A protein surface that sets oily side chains beside charged ones poses a double problem: a binder must cover the former without stranding the latter, away from water and without a partner. The site considered here, on a HAMP domain-containing protein from Methanospirillum, was such a surface, and the binder was an antibody Fv. Every effect on binding described below is a prediction drawn from computed structures, not a measurement.

Target sequence: MNQEGDVNRLLGEVNSLAAHISEGRLFERLDISVYEGLDREIREEINALINAALLPYQFMAEKIRVISTGEIPDRIEEEFSGAFEDTRNNLNQCIDAINLLVSDGLLLTKAMEDGRLDIRTDAGRHQASSVQSSRALIVLLMR

Starting antibody: VH: QVQLQESGPGLVKPSETLSLTCTVSGSSLSDFGVHWVRQPPGKGLEGLGVIKRSGSPLYNSALMSRVTISKDNSKSQVSLKMSSLTAADTAVYYCARALTFSILDVWGQGTTVTVSS VL: DIQMTQSPSSLSASLGDRVTISCSASQGILNLLNWYQQKPDGTVKLLIYYTSSLQSGVPSRFSGSGSGTDYTLTISSLQPEDIATYYCQQGSSARVTFGGGTKLEIK

The predicted pose of the binder on its target:
């Protein structure tokens, strides 16, 4: 078979895939089902490269999407290396911080229902770090 | 090349503690996690938990109060302990190597555990 | 834990038939879906990972597809050695969960 034609076909497939990825279509891969031998192996390795780069991103982006809906996702338990591990740790810290703000808000809500003045002292100690928690509590009380 | 082999008692009594060992050859336990998976007679596969390459365990919710998974990297061994056994714990127990995102690419042959008086 | 629902629970087909097995997750799993074959002797091996990637040594008649919560394993032309039980498994959580299995038999 013509090796130049095989390389040109691969180049066209990679260019098309790259365009789709740039459009945010991140789950597509090269089709390996019609190839054998080296042609298949090259495409499998390109797909493995794409997986190595995009799957960690997609996983962490889903956690961010859940947060954007007002839900709190579970911490990430999957192990990563290098920069991906750093990103995982940072995202888990964000999840922990959100849980703390929600816990503080629930404590304040209960204190208001019970008429306890001493909870204002605890809220004051958190006030500098919990502006968003205070605003969320006000929204809940207005409903 | 990488092989996993489960070992342990085939018959145990109710209320006792099951102790199984998974021995790994052909690769280092510091490079991947190991899952324990069981299959009761006539039923499907059930994940029990994982020992991560870091040494931190994680357990599936249904059994987390009774299951302990640990490892010894120098002996290439992963341990499963399950307390308070009942007849419902009768199953084939497998260990499996976990790649990134819990791809279980190498499985042991399984070991049959019967919980009976 | 993420619930995995697999259908059918059993399937009889003739040699050469195209066989399709479905798997559904209780939430999106980001295409982190693996398929396993368990032979009658209890031996389990990985067939497909990341929805559609074939494990080394797996015949090309096996293929996988899907996204979101819905995934499919296909055997394009059933062979005698494909008598087995097939399981899907999500890898989105390290607390792995499996479908209930599909027992495949030859008519």
């Amino acid at each position: 078979m013509n090796q130049e034609g095989d390389v040109n076909r691969l180049l066209g497939e990679v260019n098309s895939l790259a365009a789709h990825i740039s459009e945010g279509r991140l789950f597509e891969r090269l089709d390996i089902s019609v190839y054998e031998g080296l042609d298949r192996e090259i495409r499998e390795e390109i797909n493995a490269l794409i997986n190595a780069a995009l799957l960690p991103y997609q996983f962490m982006a889903e956690k961010i999407r859940v947060i954007s809906t007002g839900e709190i996702p579970d911490r990430i338990e999957e192990e990563f290396s290098g920069a991906f591990e750093d990103t995982r740790n940072n995202l888990n810290q964000c999840i922990d911080a959100i849980n703390l703000l929600v816990s503080d808000g629930l404590l304040l809500t209960k204190a208001m229902e019970d008429g306890r003045l001493d909870i204002r002292t605890d809220a004051g100690r958190h006030q500098a770090s919990s502006v968003q928690s205070s605003r969320a509590l006000i929204v809940l009380l207005m409903r | 090349q990488v092989q996993l082999q489960e070992s342990g008692p085939g018959l145990v009594k109710p209320s006792e503690t099951l102790s199984l060992t998974c021995t790994v050859s052909g690769s280092s336990l510091s490079d991947f996690g190991v899952h324990w998976v069981r299959q009761p007679p006539g039923k499907g596969l059930e994940g029990l938990g994982v020992i991560k390459r870091s040494g931190s365990p994680l357990y599936n919710s249904a059994l987390m109060s009774r299951v302990t998974i640990s490892k010894d990297n120098s002996k290439s061994q992963v341990s499963l302990k399950m307390s308070s056994l009942t007849a419902a714990d009768t199953a084939v127990y497998y260990c499996a190597r976990a790649l990134t995102f819990s791809i279980l690419d190498v499985w042991g042959q399984g070991t049959t555990v019967t919980v009976s008086s | 834990d993420i619930q995995m629902t697999q259908s059918p629970s059993s399937l009889s087909a003739s040699l050469g038939d195209r066989v399709t097995i479905s798997c559904s997750a209780s939430q999106g799993i980001l295409n982190l879906l693996n398929w396993y074959q368990q032979k009658p002797d209890g031996t389990v091996k990985l067939l497909i990972y990341y929805t559609s990637s074939l494990q080394s040594g797996v015949p090309s008649r096996f293929s996988g597809s899907g996204s979101g919560t819905d995934y499919t394993l296909t055997i394009s032309s059933l062979q005698p050695e494909d008598i087995a039980t097939y399981y899907c498994q999500q890898g989105s959580s390290a607390r792995v969960t499996f479908g209930g299995g599909t027992k495949l038999e030859i008519k």

The prefixes H: and L: mark heavy- and light-chain residues, numbered sequentially along each chain; unprefixed residues belong to the target. Each candidate was made from, and compared with, the best design so far, called the incumbent.

The first candidate had phenylalanine in place of both L:Leu30 and L:Tyr50, and tryptophan in place of L:Arg95. The leucine, in CDR-L1, had packed against Phe59 and Glu62, and the tyrosine, in CDR-L2, against Asn51 and Leu55; the arginine had no stable contact. This was a far poorer predicted binder. No reliable binding arrangement emerged, and the blame could not be apportioned.

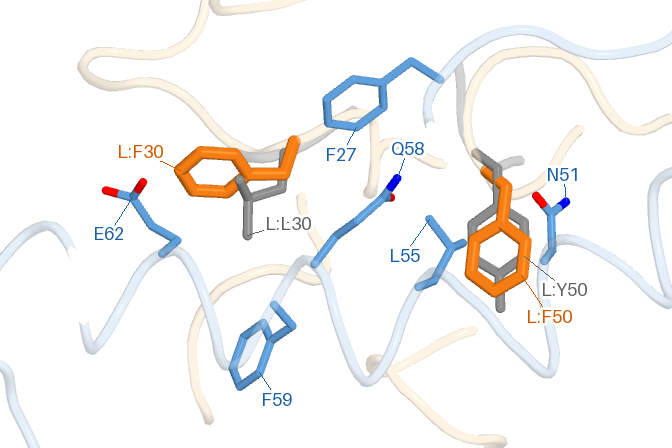
Phenylalanines in place of L:Leu30 and L:Tyr50, near Phe59, Glu62, Asn51 and Leu55, with old side chains gray, new ones orange and target residues blue. Throughout, dashed lines are the polar contacts of just the one model drawn; the text follows the consensus of the predictions, so the two can differ.

Asparagine was then put in place of L:Ser93, a CDR-L3 residue with no consistent hold on the target. The substitution was predicted to be neutral. The amide only grazed Glu78, apparently too little to matter.

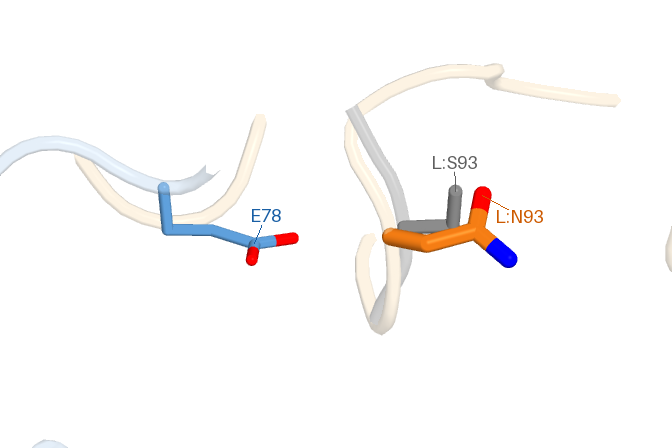
Asparagine in place of L:Ser93, with Glu78.

Another candidate had asparagine in place of L:Leu30, the neighbor of Phe59 and Glu62. This was predicted to diminish binding greatly, and the complex could not be modeled with confidence. Since the two side chains are similar in size, the likely cause was a polar amide where a hydrocarbon had met the aromatic ring.

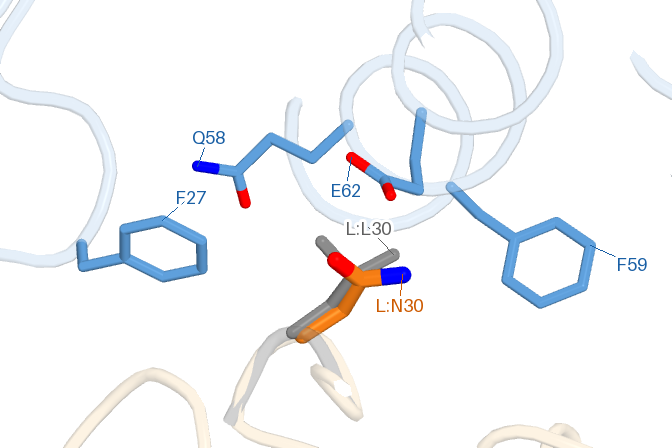
Asparagine in place of L:Leu30, overlaid on the incumbent's pose near Phe27, Phe59 and Glu62.

One position along, isoleucine was tried in place of L:Asn31, which had rested against Phe27. The substitution was expected to enhance affinity greatly, and the candidate became the incumbent. Isoleucine touched both Phe27 and Leu55, while H:Phe101 gained contact with Pro56. A branched hydrocarbon probably filled the space between the nonpolar side chains better, and it shed water more cheaply than an amide.

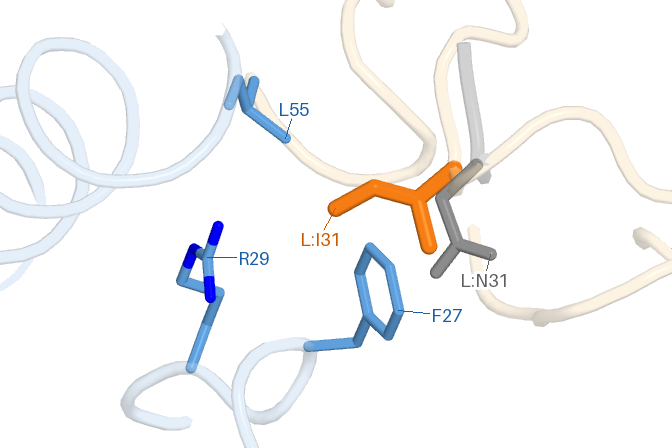
Isoleucine in place of L:Asn31, with Phe27, Arg29 and Leu55.

In CDR-L3, leucine was put in place of L:Ala94, which had scarcely reached Glu77. This was predicted to be beneficial and was carried forward. Leucine packed against Glu77 and Glu78. Glutamate has methylene groups beneath its charged tip, and these plausibly offered the longer side chain a nonpolar surface.

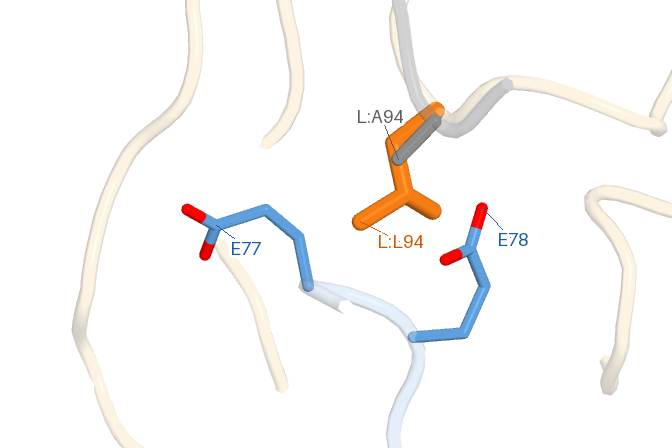
Leucine in place of L:Ala94, with Glu77 and Glu78.

The next candidate combined phenylalanine in place of H:Arg53, histidine in place of L:Ser52 and proline in place of L:Ser93. The arginine, in CDR-H2, had contacted Glu79 and hydrogen-bonded to Ser81 and the backbone of Phe80. L:Ser52 had brushed Arg29 and Ile32, and L:Ser93 had brushed Glu78. Predicted binding was greatly diminished. Phenylalanine kept the Glu79 packing and main-chain bond but lost the bonds to Phe80 and Ser81, a plausible though unisolated cause. Histidine met Arg29 and L:Ser92 met Phe59, while proline made no lasting contact.

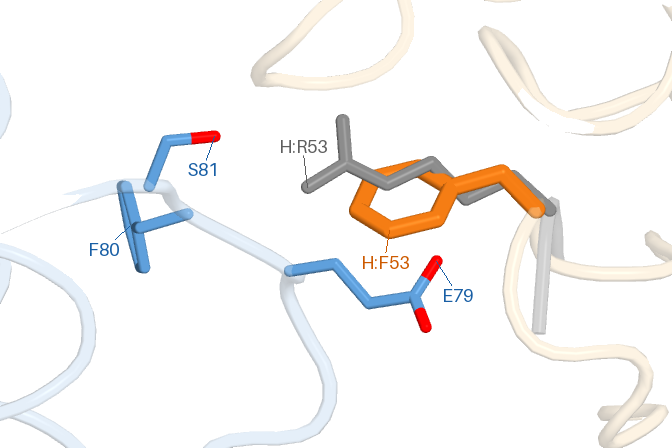
Phenylalanine in place of H:Arg53, with Glu79, Phe80 and Ser81.

Tyrosine was tested in place of H:Phe101, the CDR-H3 residue nestled among Leu55, Pro56, Phe59, Glu78 and Phe80. The result was a poorer predicted binder. Tyrosine hydrogen-bonded to the backbone of Leu55, and L:Leu32 reached Phe59, but packing on Pro56 and Glu78 disappeared. Accommodating the hydroxyl probably shifted the ring, costing more than the new bond repaid.

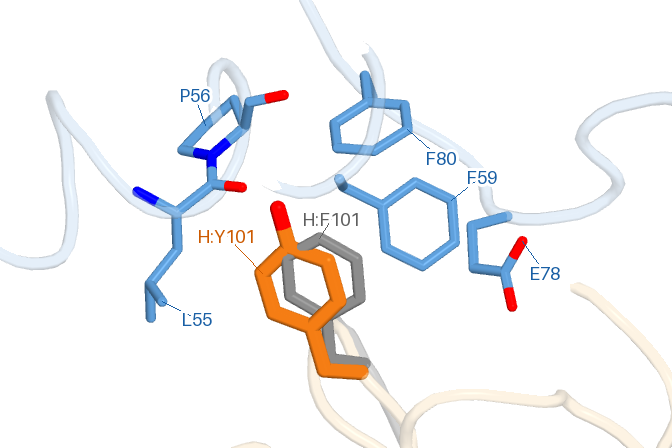
Tyrosine in place of H:Phe101, among Leu55, Pro56, Phe59, Glu78 and Phe80.

Tyrosine was also put in place of L:Ser92, which had lightly touched Phe59 and Glu78. Expected affinity was essentially unchanged. The ring did pack against Phe59, so the contacts alone did not explain the lack of gain.

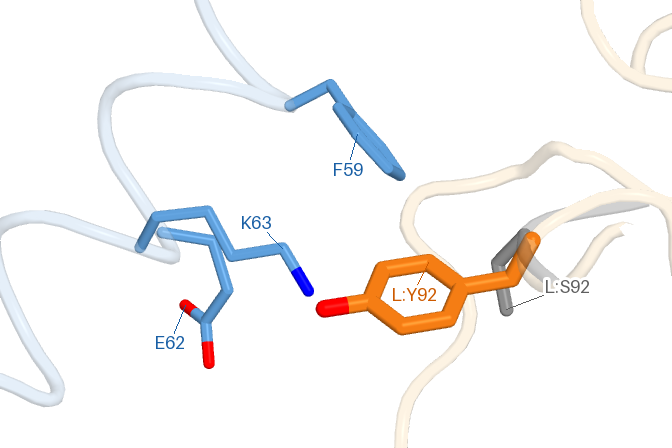
Tyrosine in place of L:Ser92, with Phe59, Glu62 and Lys63.

A further candidate had arginine in place of L:Ile31, methionine in place of L:Leu54 and leucine in place of L:Ser93. The isoleucine had spanned Phe27 and Leu55; L:Leu54 had skimmed Arg40 and Glu44, and the serine Glu78. The combination was predicted to be deleterious. Arginine retained only Phe27, and the other new side chains made glancing contacts. Packing was also lost between L:Leu30 and Phe27, L:Leu32 and Leu55, and L:Leu94 and Glu78. A charge beside the nonpolar patch may have loosened the fit, although arginine was not tested alone.

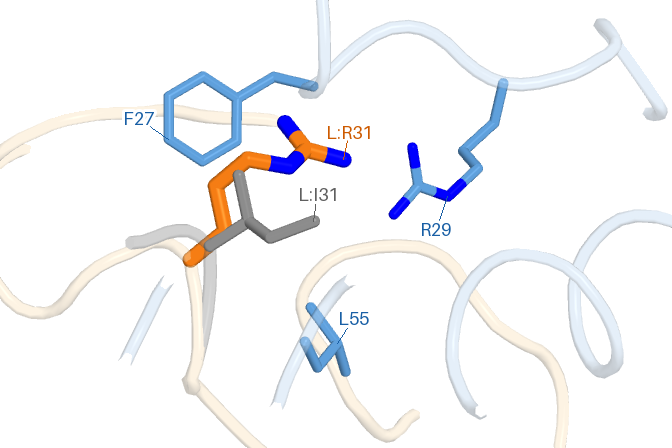
Arginine in place of L:Ile31, with Phe27, Arg29 and Leu55.

Glutamate was next put in place of L:Leu54, at the fringe of Arg40 and Glu44. The predicted effect was neutral. A salt bridge formed with Arg40, which also hydrogen-bonded to the backbone of L:Ser60. However, the new carboxylate lay close to Glu44, and repulsion may have canceled the attraction.

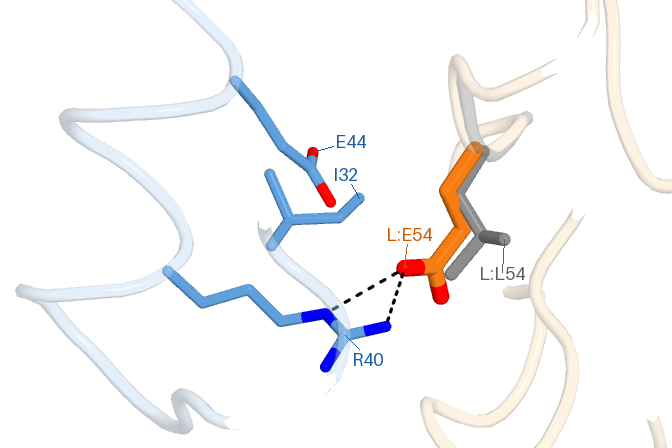
Glutamate in place of L:Leu54, with Ile32, Arg40 and Glu44.

Valine in place of H:Thr100 was combined with threonine in place of L:Ile31 and methionine in place of L:Ser93. H:Thr100, in CDR-H3, had just reached Phe80, the isoleucine had lain against Phe27 and Leu55, and the serine had grazed Glu78. Predicted binding stayed about level. Valine packed on Phe80, but threonine lacked the Leu55 contact, L:Leu94 slipped off Glu78, and methionine remained marginal. Gains and losses may have balanced.

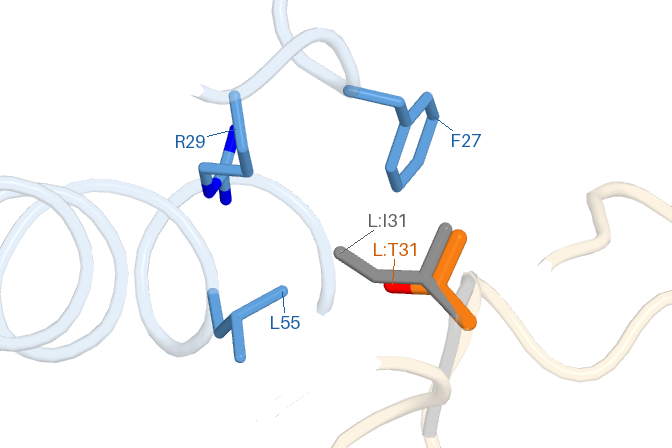
Threonine in place of L:Ile31, with Phe27, Arg29 and Leu55.

Another candidate carried leucine in place of H:Thr100, valine in place of L:Leu54 and asparagine in place of L:Ser93. The old residues had made only faint contact: threonine with Phe80, leucine with Arg40 and Glu44, and serine with Glu78. Together the substitutions were predicted to boost binding, and all three passed into the new incumbent. Leucine packed against Phe80 and valine against Ile32, while asparagine still only brushed Glu78. Asparagine alone had been neutral earlier, so the added nonpolar packing was the likelier source, though neither contact could be credited separately.

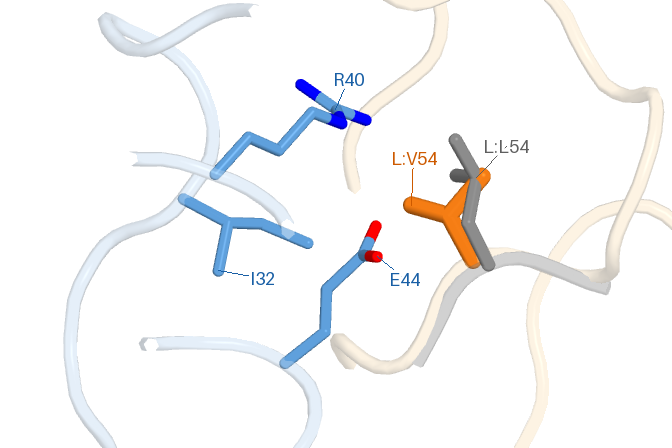
Valine in place of L:Leu54, with Ile32, Arg40 and Glu44.

Phenylalanine in place of L:Tyr50, whose ring lay against Asn51 and Leu55, was now tried by itself. It was predicted to be neutral. Both contacts survived, although H:Phe101 lost its packing on Glu78. The hydroxyl thus seemed dispensable, which cast suspicion on the first candidate's other substitutions.

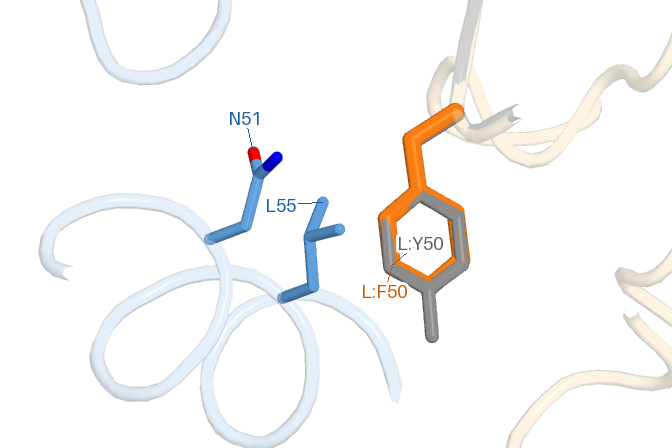
Phenylalanine in place of L:Tyr50, with Asn51 and Leu55.

In CDR-H2, tyrosine was put in place of H:Leu58, which had leaned on Glu77. Expected affinity hardly moved. The ring packed against the same glutamate, and its extra bulk apparently found no new partner.

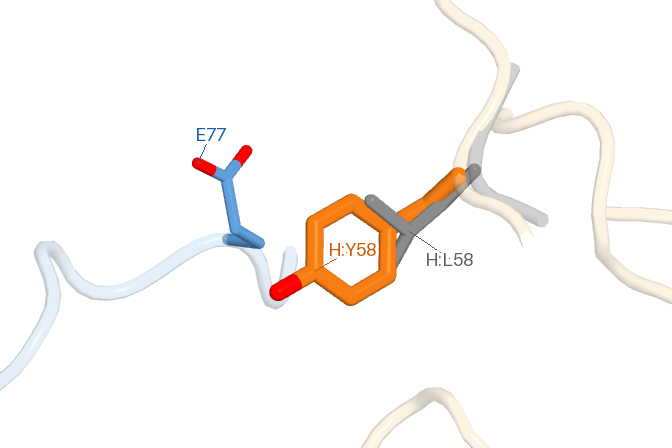
Tyrosine in place of H:Leu58, with Glu77.

Proline in place of H:Lys52 was tested with isoleucine in place of H:Phe101 and aspartate in place of L:Ser52. The lysine had formed a salt bridge and hydrogen bond with Glu77 and packed on Glu79, albeit near the like-charged Arg88. The phenylalanine had sat among Leu55, Pro56, Phe59, Glu78 and Phe80, and the serine had skirted Arg29 and Ile32. The set was expected to reduce affinity sharply, and it yielded no dependable model of the complex. Loss of the charge pair, loss of the ring or a distorted CDR-H2 could each have contributed.

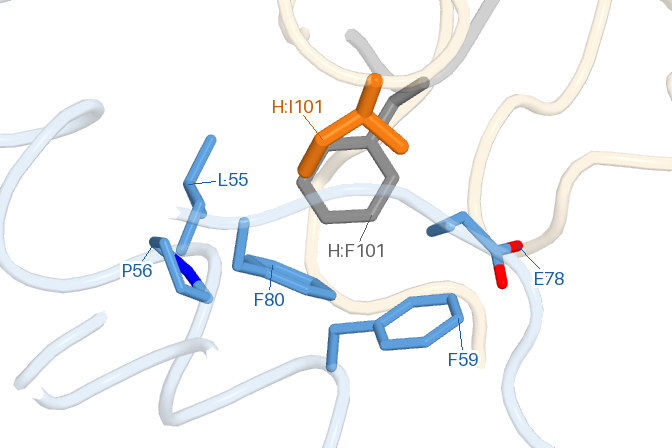
Isoleucine in place of H:Phe101, with Leu55, Pro56, Phe59, Glu78 and Phe80.

The best design overall therefore carried L:Ile31, L:Leu94, H:Leu100, L:Val54 and L:Asn93. It was a far better predicted binder than the starting antibody, with a confidently modeled interface.

Final antibody: VH: QVQLQESGPGLVKPSETLSLTCTVSGSSLSDFGVHWVRQPPGKGLEGLGVIKRSGSPLYNSALMSRVTISKDNSKSQVSLKMSSLTAADTAVYYCARALLFSILDVWGQGTTVTVSS VL: DIQMTQSPSSLSASLGDRVTISCSASQGILILLNWYQQKPDGTVKLLIYYTSSVQSGVPSRFSGSGSGTDYTLTISSLQPEDIATYYCQQGSNLRVTFGGGTKLEIK

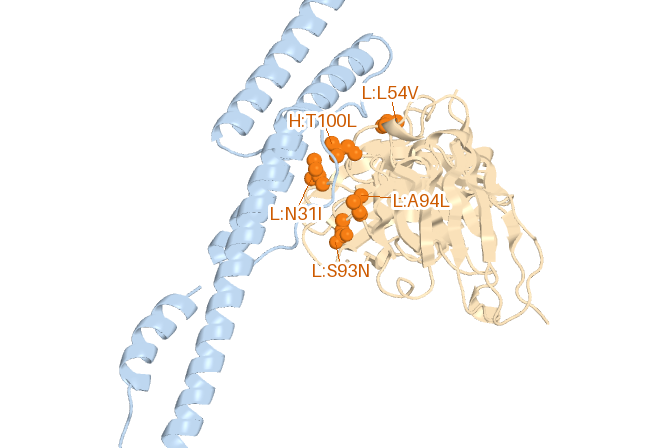
The final complex, with the target pale blue, the binder pale orange and side chains that differ from the start as orange spheres.

The predictions favored close nonpolar packing over Phe27, Leu55, Pro56, Phe59 and Phe80, supplied by phenylalanine at H:101, leucine at L:30 and isoleucine at L:31, with either tyrosine or phenylalanine at L:50. Leucine at L:94 added packing on Glu77 and Glu78, and aliphatic side chains at H:100 and L:54 were favored as part of a set. The loop from Glu77 to Ser81 appeared to want charged and hydrogen-bonding partners, provided by H:Lys52, H:Arg53 and H:Ser54, although none was varied alone. Extra bulk at L:92 or H:58 and a salt bridge beside a like charge brought no predicted gain. Chiefly to be avoided were polar groups in the nonpolar center, such as an amide at L:30 or L:31 or a hydroxyl on the H:101 ring, and probably any loss of the CDR-H2 polar contacts.